# Mutating a minibinder against a Streptomyces dithiol-disulfide isomerase

The target was a dithiol-disulfide isomerase from Streptomyces, possibly a single domain of it, and the binder was a 93-residue miniprotein.

Target sequence: MRRPRRRVEIVADLVCVHGYLGFTRFLRAARRYRDGGGEVVTVFRPYQLRPDASAAGEPLFEEHKRDRGEAFARAVAADTSIGAADGLELNFGRAVFTNTFDAHLLLSRASAQGKGERMAERLFRAYFTDGLHIADAETLRRLAGEVGVAMGDPGDPGALGDERGRERLRAELDRVRRLGLPSVPAFRFEDGPVLVGEDAASEERFHAALEG

Starting binder: SARRRRLARLLLQAARDFAYMRIGGGPFDRLLQEALAENGGEDDFDLDDYLEKVRRRVRSRRSIEAFLRFLAGYFPDDPEVQAAVERGLRRVR

Computed backbone of the complex, before any changes:
């Protein structure tokens, strides 16, 4: 019997650790479903935890210290356990915190080319593991090239989206904010549940939702 | 004592911060609030009693270990916390 095609909207920010962990576990469940003959279509919808953050970049340690205090910043920077069960190396001590608008532009462009999952994984890893500045135009162009996402000529405003593309992203960010989601990441199954919180951190919950 | 009250307040913040960073971290904050309520608040707080409540009530040993290591990083210069973390880690392993 043929398994149904599933459409899942993923609402996440690229500097959200819960987003990376949830996405990773979701992709495992999706792979399992696909291996069983099912089809999963992912749709990325943008969310910014810090829409007013500077695009200049700063050590995440300094942002954490400013936001929640030095004890917090030290505890997070020393934590090697988050992501370990998923085979991920999260290098909080090397992360460069920054505005994520342009990274979401790239993800949107990649999604339109059928490369959203690979681009999302690469952007998450760039931020959390590689310590790369994901608002830096040259970095984003390099990452797009690694995934095979067409960007246009280097240095053009169109390489990170023309003004129309930027305006569409602003409108979509506003629409997502107005959804009133209880938390992010959120995994919205078209004919199924909306998984948030602990459910959005569970490979088994993702599997159950895919199976319907 | 004043020291116990200060530790209790800092641990509340640490548990909230842990829950902020980690899905599934909420029980540590809730159990801390229960422990504080049981004996009339911060003046009677005992870290080992709280961590024993955590051991009994939180099913995930991996989560308990992660929380204890987070506390060690949060309080690097507090020998009482470091000793309690060490004791807790031995009981999880």
């Amino acid at each position: 019997m043929r398994r149904p095609r599933r459409r899942v909207e993923i609402v996440a920010d690229l500097v959200c650790v819960h987003g990376y962990l949830g996405f990773t576990r979701f992709l495992r469940a999706a792979r399992r479903y696909r291996d069983g003959g099912g089809e999963v279509v992912t749709v990325f919808r943008p969310y910014q935890l810090r829409p007013d953050a500077s695009a200049a970049g700063e050590p995440l340690f300094e942002e954490h210290k400013r936001d929640r205090g030095e004890a917090f910043a030290r505890a997070v920077a020393a934590d090697t356990s988050i992501g370990a069960a998923d085979g991920l190396e999260l290098n909080f001590g090397r992360a460069v915190f920054t505005n994520t608008f342009d990274a979401h532009l790239l993800l949107s462009r990649a999604s339109a080319q059928g490369k959203g999952e690979r681009m999302a994984e690469r952007l998450f890893r760039a931020y959390f593991t590689d310590g790369l500045h994901i608002a830096d135009a040259e970095t984003l162009r390099r990452l797009a090239g690694e995934v095979g996402v067409a960007m246009g000529d280097p240095g053009d405003p169109g390489a990170l989206g023309d003004e129309r593309g930027r305006e569409r992203l602003r409108a979509e960010l506003d629409r997502v904010r107005r959804l009133g989601l209880p938390s992010v990441p959120a995994f919205r199954f078209e004919d199924g549940p909306v998984l948030v919180g602990e459910d959005a951190a569970s490979e088994e919950r993702f599997h159950a939702a895919l199976e319907g | 004592s004043a020291r116990r009250r200060r530790l209790a307040r800092l641990l509340l913040q640490a548990a909230r911060d842990f829950a902020y960073m980690r899905i599934g971290g909420g029980p540590f904050d809730r159990l801390l609030q229960e422990a504080l309520a049981e004996n009339g608040g911060e003046d009677d707080f005992d870290l080992d009693d709280y961590l024993e409540k955590v051991r009994r009530r939180v099913r995930s040993r991996r989560s308990i270990e992660a929380f204890l290591r987070f506390l060690a990083g949060y309080f690097p210069d507090d020998p009482e916390v470091q000793a309690a973390v060490e004791r807790g880690l031995r009981r999880v392993r």

The site centred on the target's helical residues R68, A71, F72, R74, A75 and V76, continuing into a loop bearing D79, S81 and I82. Target V17, H18, R25 and A201 lay alongside. The binder faced it with helix 1, the following loop and helix 4.

All structures were computed, and each mutation's effect was inferred from those predictions rather than measured. Each mutant was built on the best design so far, the template, which changed only when a mutant beat it.

## 1. F70L

Next to the template, F70L was predicted to bind worse. Binder F70, in helix 4, had rested against target A75. The mutant could not be placed reliably, but the smaller leucine may have covered that surface less well.

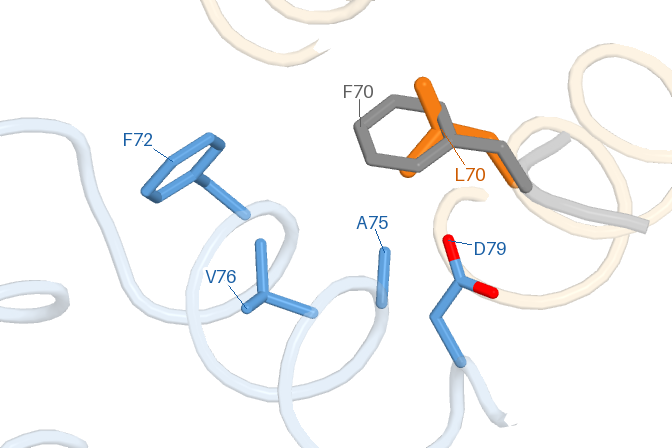
F70L laid onto the template's pose near target F72, A75 and V76, with the old side chain gray, the new one orange and target residues blue. The close-ups each come from a single predicted structure, whose polar contacts are dashed; some don't hold up in repeat predictions, and the text doesn't count them.

## 2. D17F/Y20F/I23L

The predicted interface for D17F/Y20F/I23L was likely worse than the template's. In helix 1, binder D17 had formed a salt bridge with target R68, and Y20 had leaned on target R68 and F72. The binder's loop residue I23 had touched target H18, G197, E198 and A201. Phenylalanine could not supply the salt bridge, though an uncertain pose left the cause open.

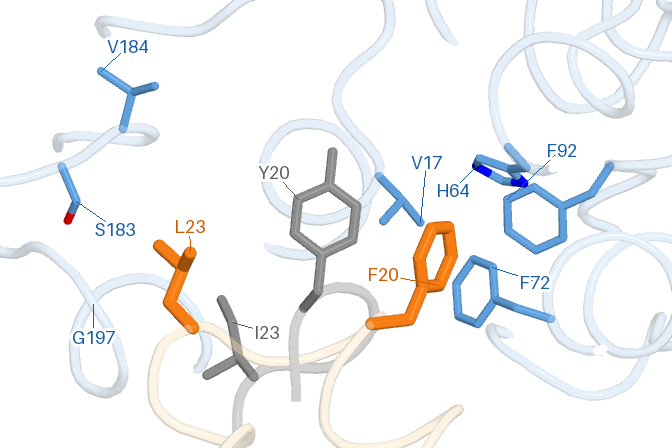
Y20F and I23L near target V17, F72 and G197.

## 3. Y74E

With Y74E, the modelled binder gripped the target less well. Its helix 4 tyrosine had covered target A71, F72 and A75. No dependable pose emerged, but a charged carboxylate was plausibly a poor match for that nonpolar patch.

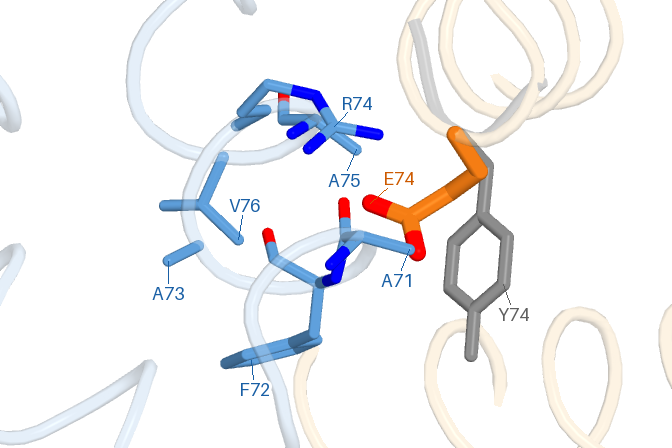
Y74E laid onto the template's pose beside target A71, F72 and A75.

## 4. A66V/P76R

A66V/P76R seemed to diminish predicted affinity. Binder A66, in helix 4, had only grazed target S81, as P76 in the next loop had grazed target R74. The new arginine might have repelled R74, but the docking was too doubtful to tell.

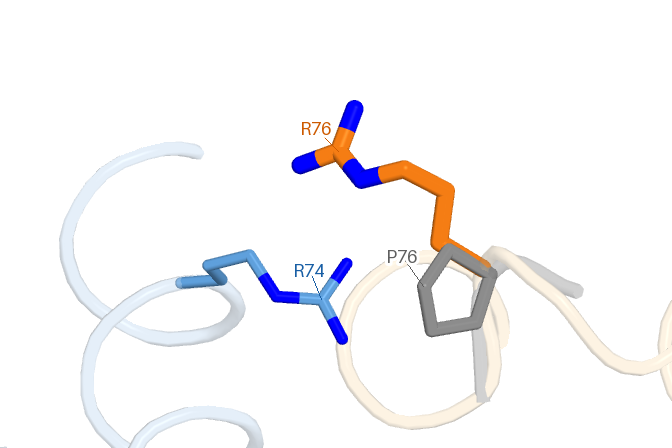
P76R beside target R74.

## 5. M21Y/Y74L

M21Y/Y74L was expected to bind more weakly than the template. Binder M21, in helix 1, had nestled against target F72, V76 and F92, while Y74 met F72 too. Both mutations reshaped hydrophobic contacts, and without a settled pose neither could be singled out.

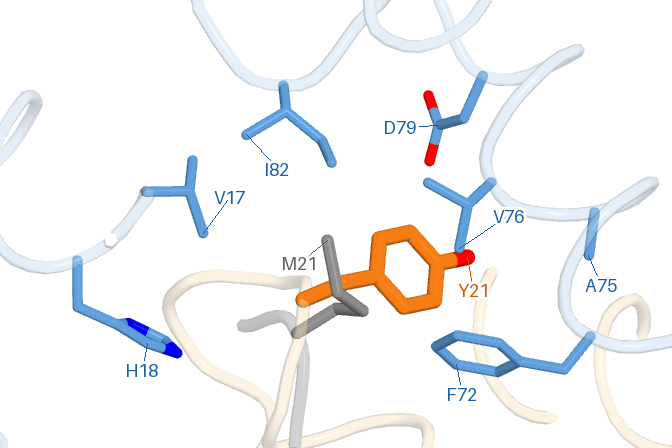
M21Y among target V17, F72, V76 and I82.

## 6. M21L/R62L

For M21L/R62L, the computed interface was probably poorer than the template's. Branched leucine may have lacked methionine's reach toward target F72, V76 and F92. Binder R62, in helix 4, had also touched target A85, and the mutant's position was unresolved.

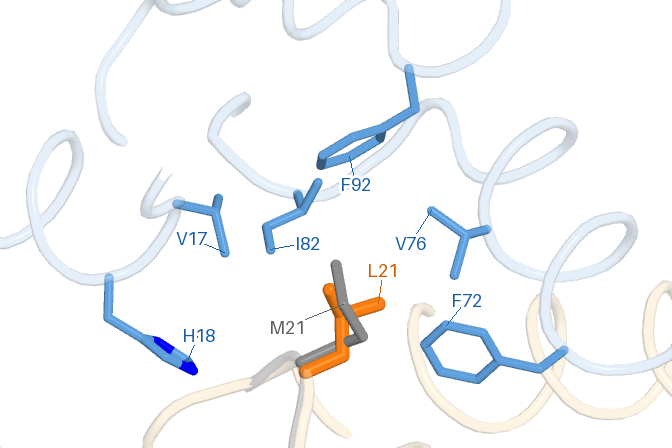
M21L near target F72, V76 and F92.

## 7. Y20F/I23L/F70M

With Y20F/I23L/F70M, the predicted grip loosened. The binder lost a hydroxyl near target R68, changed its branching near target H18 and gave up a ring over target A75. These fairly conservative swaps produced no trustworthy pose to explain the decline.

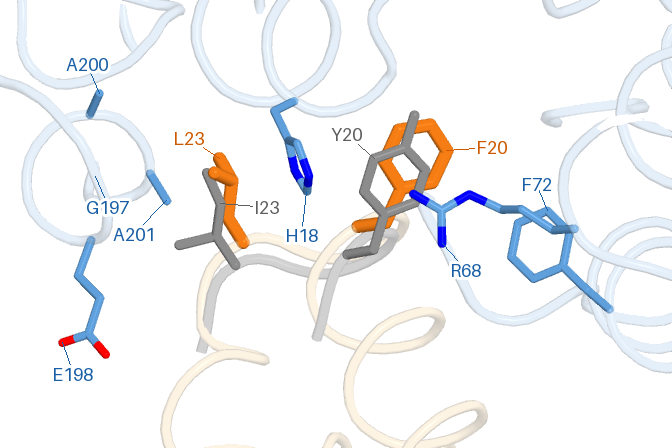
I23L and Y20F near target H18, R68, F72 and A201.

## 8. Y20E/P76A

Y20E/P76A appeared to enhance predicted affinity greatly and became the template. Binder E20 kept the backbone hydrogen bond to target H18 and traded tyrosine's packing for a salt bridge, giving target R68 a second acidic partner. Binder A76 settled against target R74, which also gained a backbone hydrogen bond from binder G73. Better charge pairing, removal of the rigid proline, or both could have helped.

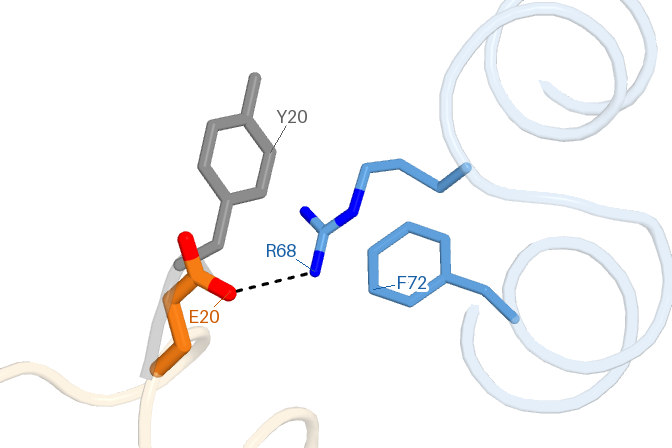
Y20E beside target R68 and F72.

## 9. R22I/F70L

Compared with the new template, R22I/F70L was predicted to bind far worse. The binder's loop residue R22 had made a salt bridge to target D79 and a hydrogen bond to S81 while lying against I82. Isoleucine's side chain could make neither polar bond. F70L had already been unfavourable alone, however, and no clear pose was found.

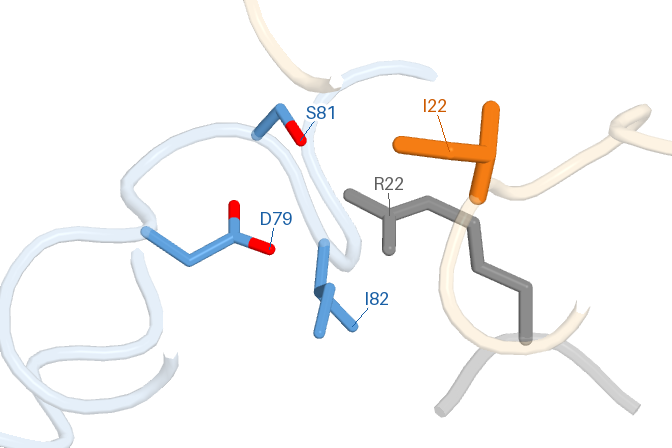
R22I laid onto the template's pose near target D79, S81 and I82.

## 10. R22N

The modelled interface for R22N was likely much worse than the template's. Asparagine still touched target I82, but offered D79 only a hydrogen bond and lost S81. This short, neutral amide apparently could not serve both polar partners.

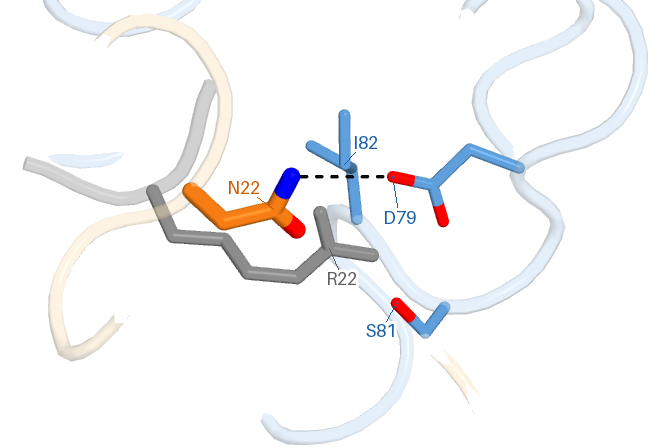
R22N facing target D79, S81 and I82.

## 11. M21I/A66N/G73R

With M21I/A66N/G73R, the binder's computed hold became far weaker. Its M21 had by then been touching target I82 as well as F72, V76 and F92, while A66 skimmed target S81. Arginine replaced the helix 4 glycine that bonded to target R74. Crowding or repulsion there was conceivable, but the pose remained uncertain.

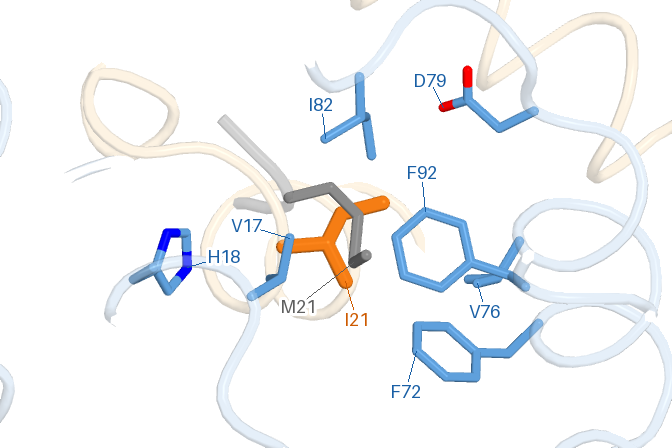
M21I among target F72, V76, I82 and F92.

## 12. G73A

G73A seemed to raise predicted affinity sharply and was carried forward. Alanine preserved the backbone hydrogen bond to target R74 and added contact with target A75, although binder I23 lost touch with target E198. The methyl group probably filled a small gap, and may also have steadied helix 4.

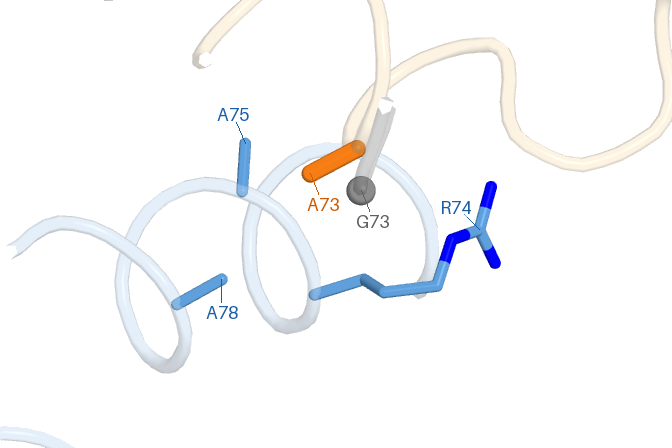
G73A beside target R74, A75 and A78.

## 13. R22H/I23D/F70W

R22H/I23D/F70W was predicted to bind better than the template and replaced it. Binder H22 hydrogen-bonded to both target D79 and S81 and stayed against I82, suggesting that a salt bridge was not essential there. Binder D23 exchanged packing on target H18 and A201 for a salt bridge with target R25. The larger W70 spread across target F72, A75 and V76, while binder M21 lost target F92. No mutation's share of the gain was isolated.

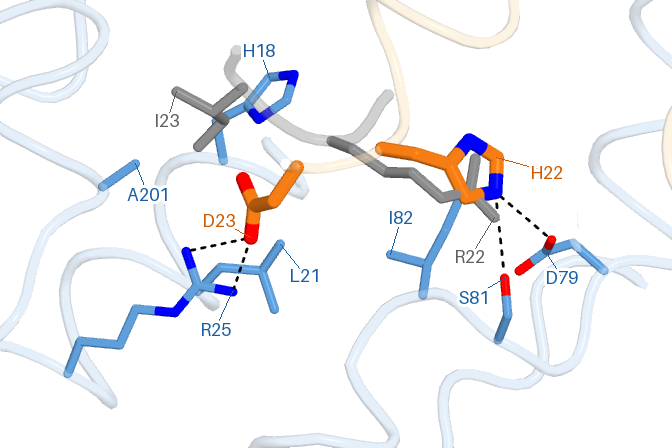
R22H and I23D near target R25, D79, S81 and I82.

## 14. L10A/K53Y/A73G

The predicted interface for L10A/K53Y/A73G likely fell short of the template's. Binder positions 10 and 53, in helices 1 and 3, made no consistent target contact before or after. Glycine lost the hydrogen bond to target R74 and merely brushed target A71, R74 and A75. This agreed with the G73A result, though the other mutations could have affected the fold.

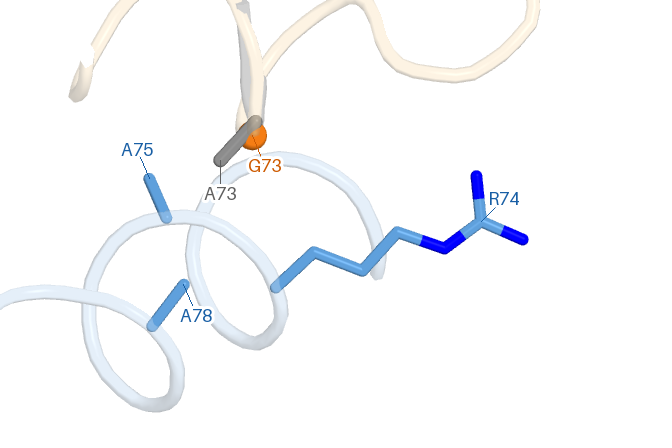
A73G near target R74, A75 and A78.

## 15. D17N/A66G

With D17N/A66G, the expected grip weakened greatly. Binder N17 still touched target F72, but the salt bridge to R68 became a hydrogen bond, and G66 lost the faint contact with target S81. The pose shifted, breaking binder H22's hydrogen bond to S81 and binder Y74's backbone bond to target R74. The missing charge or a more flexible helix 4 could have been responsible.

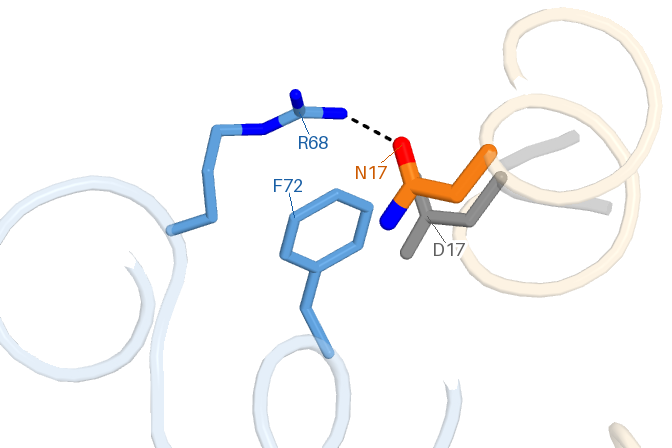
D17N beside target R68 and F72.

## 16. E20P/M21Y/A76L

E20P/M21Y/A76L appeared to lower predicted affinity. Binder P20 retained the backbone bond to target H18 but forfeited the salt bridge to R68, a plausible cost. Binder Y21 kept target F72 and I82 while swapping V76 for V17. Binder L76 lay against target R74, as alanine had.

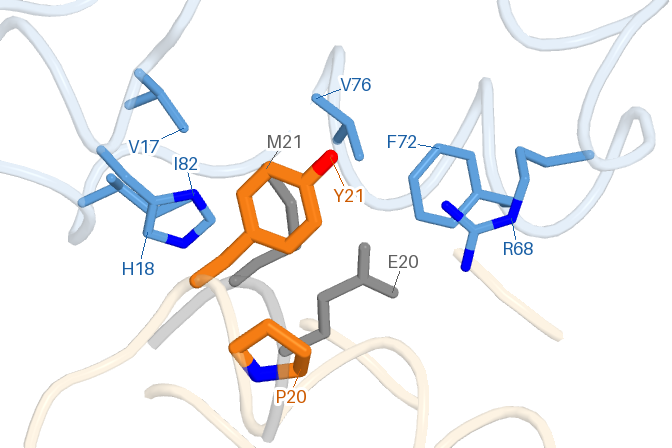
M21Y and E20P near target V17, H18, R68 and F72.

## 17. D17Y/M21L/D23F

Against the template, D17Y/M21L/D23F was modelled as the weaker binder. Its Y17 packed against target R68 and F72, and its F23 against target H18, G197 and A201, replacing the salt bridges to R68 and R25. Binder L21 kept target I82 and gained a backbone bond to H18, but lost F72 and V76. The new contacts apparently did not repay those losses.

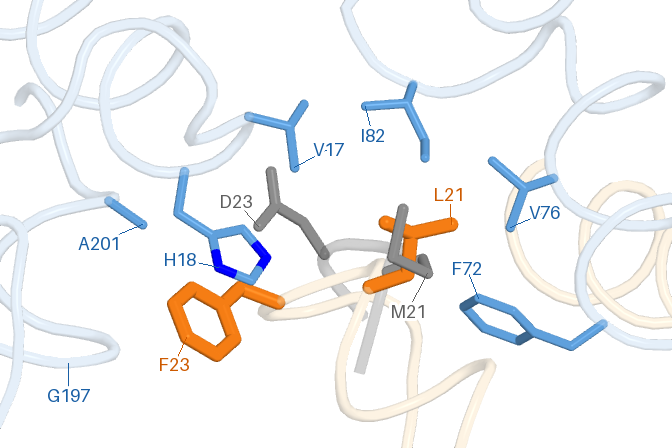
M21L and D23F near target H18, F72, I82 and A201.

## The best design and what the target favoured

Mutant 13, carrying Y20E/R22H/I23D/F70W/G73A/P76A, was the best overall. Its interface was confidently modelled, and it was predicted to bind far better than the starting design.

Final binder: SARRRRLARLLLQAARDFAEMHDGGGPFDRLLQEALAENGGEDDFDLDDYLEKVRRRVRSRRSIEAFLRWLAAYFADDPEVQAAVERGLRRVR

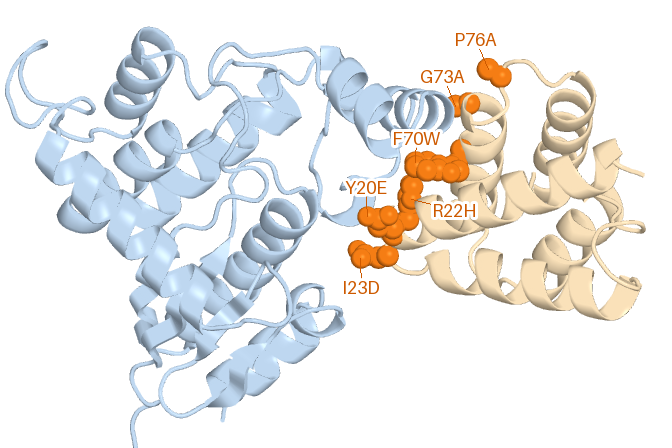
The final complex, with the target pale blue, the binder pale orange and side chains that differ from the start as orange spheres.

The predictions favoured a hydrophobic centre with polar edges. Binder M21, W70 and Y74 surrounded target F72 and together covered A71, A75, V76 and I82. Acids at binder 17 and 20 paired with target R68, and another at 23 with target R25. Binder 22 suited arginine or histidine, each reaching both target D79 and S81. Alanines at binder 73 and 76 fitted beside target R74, with the gain at 73 the only one shown by a single mutation.

The clearest things to avoid were asparagine at binder 22, leucine at 70, glycine at 73 and glutamate at 74. The predictions also disfavoured every mutant that replaced M21 or removed an acid facing the target's arginines, although those changes always came with others.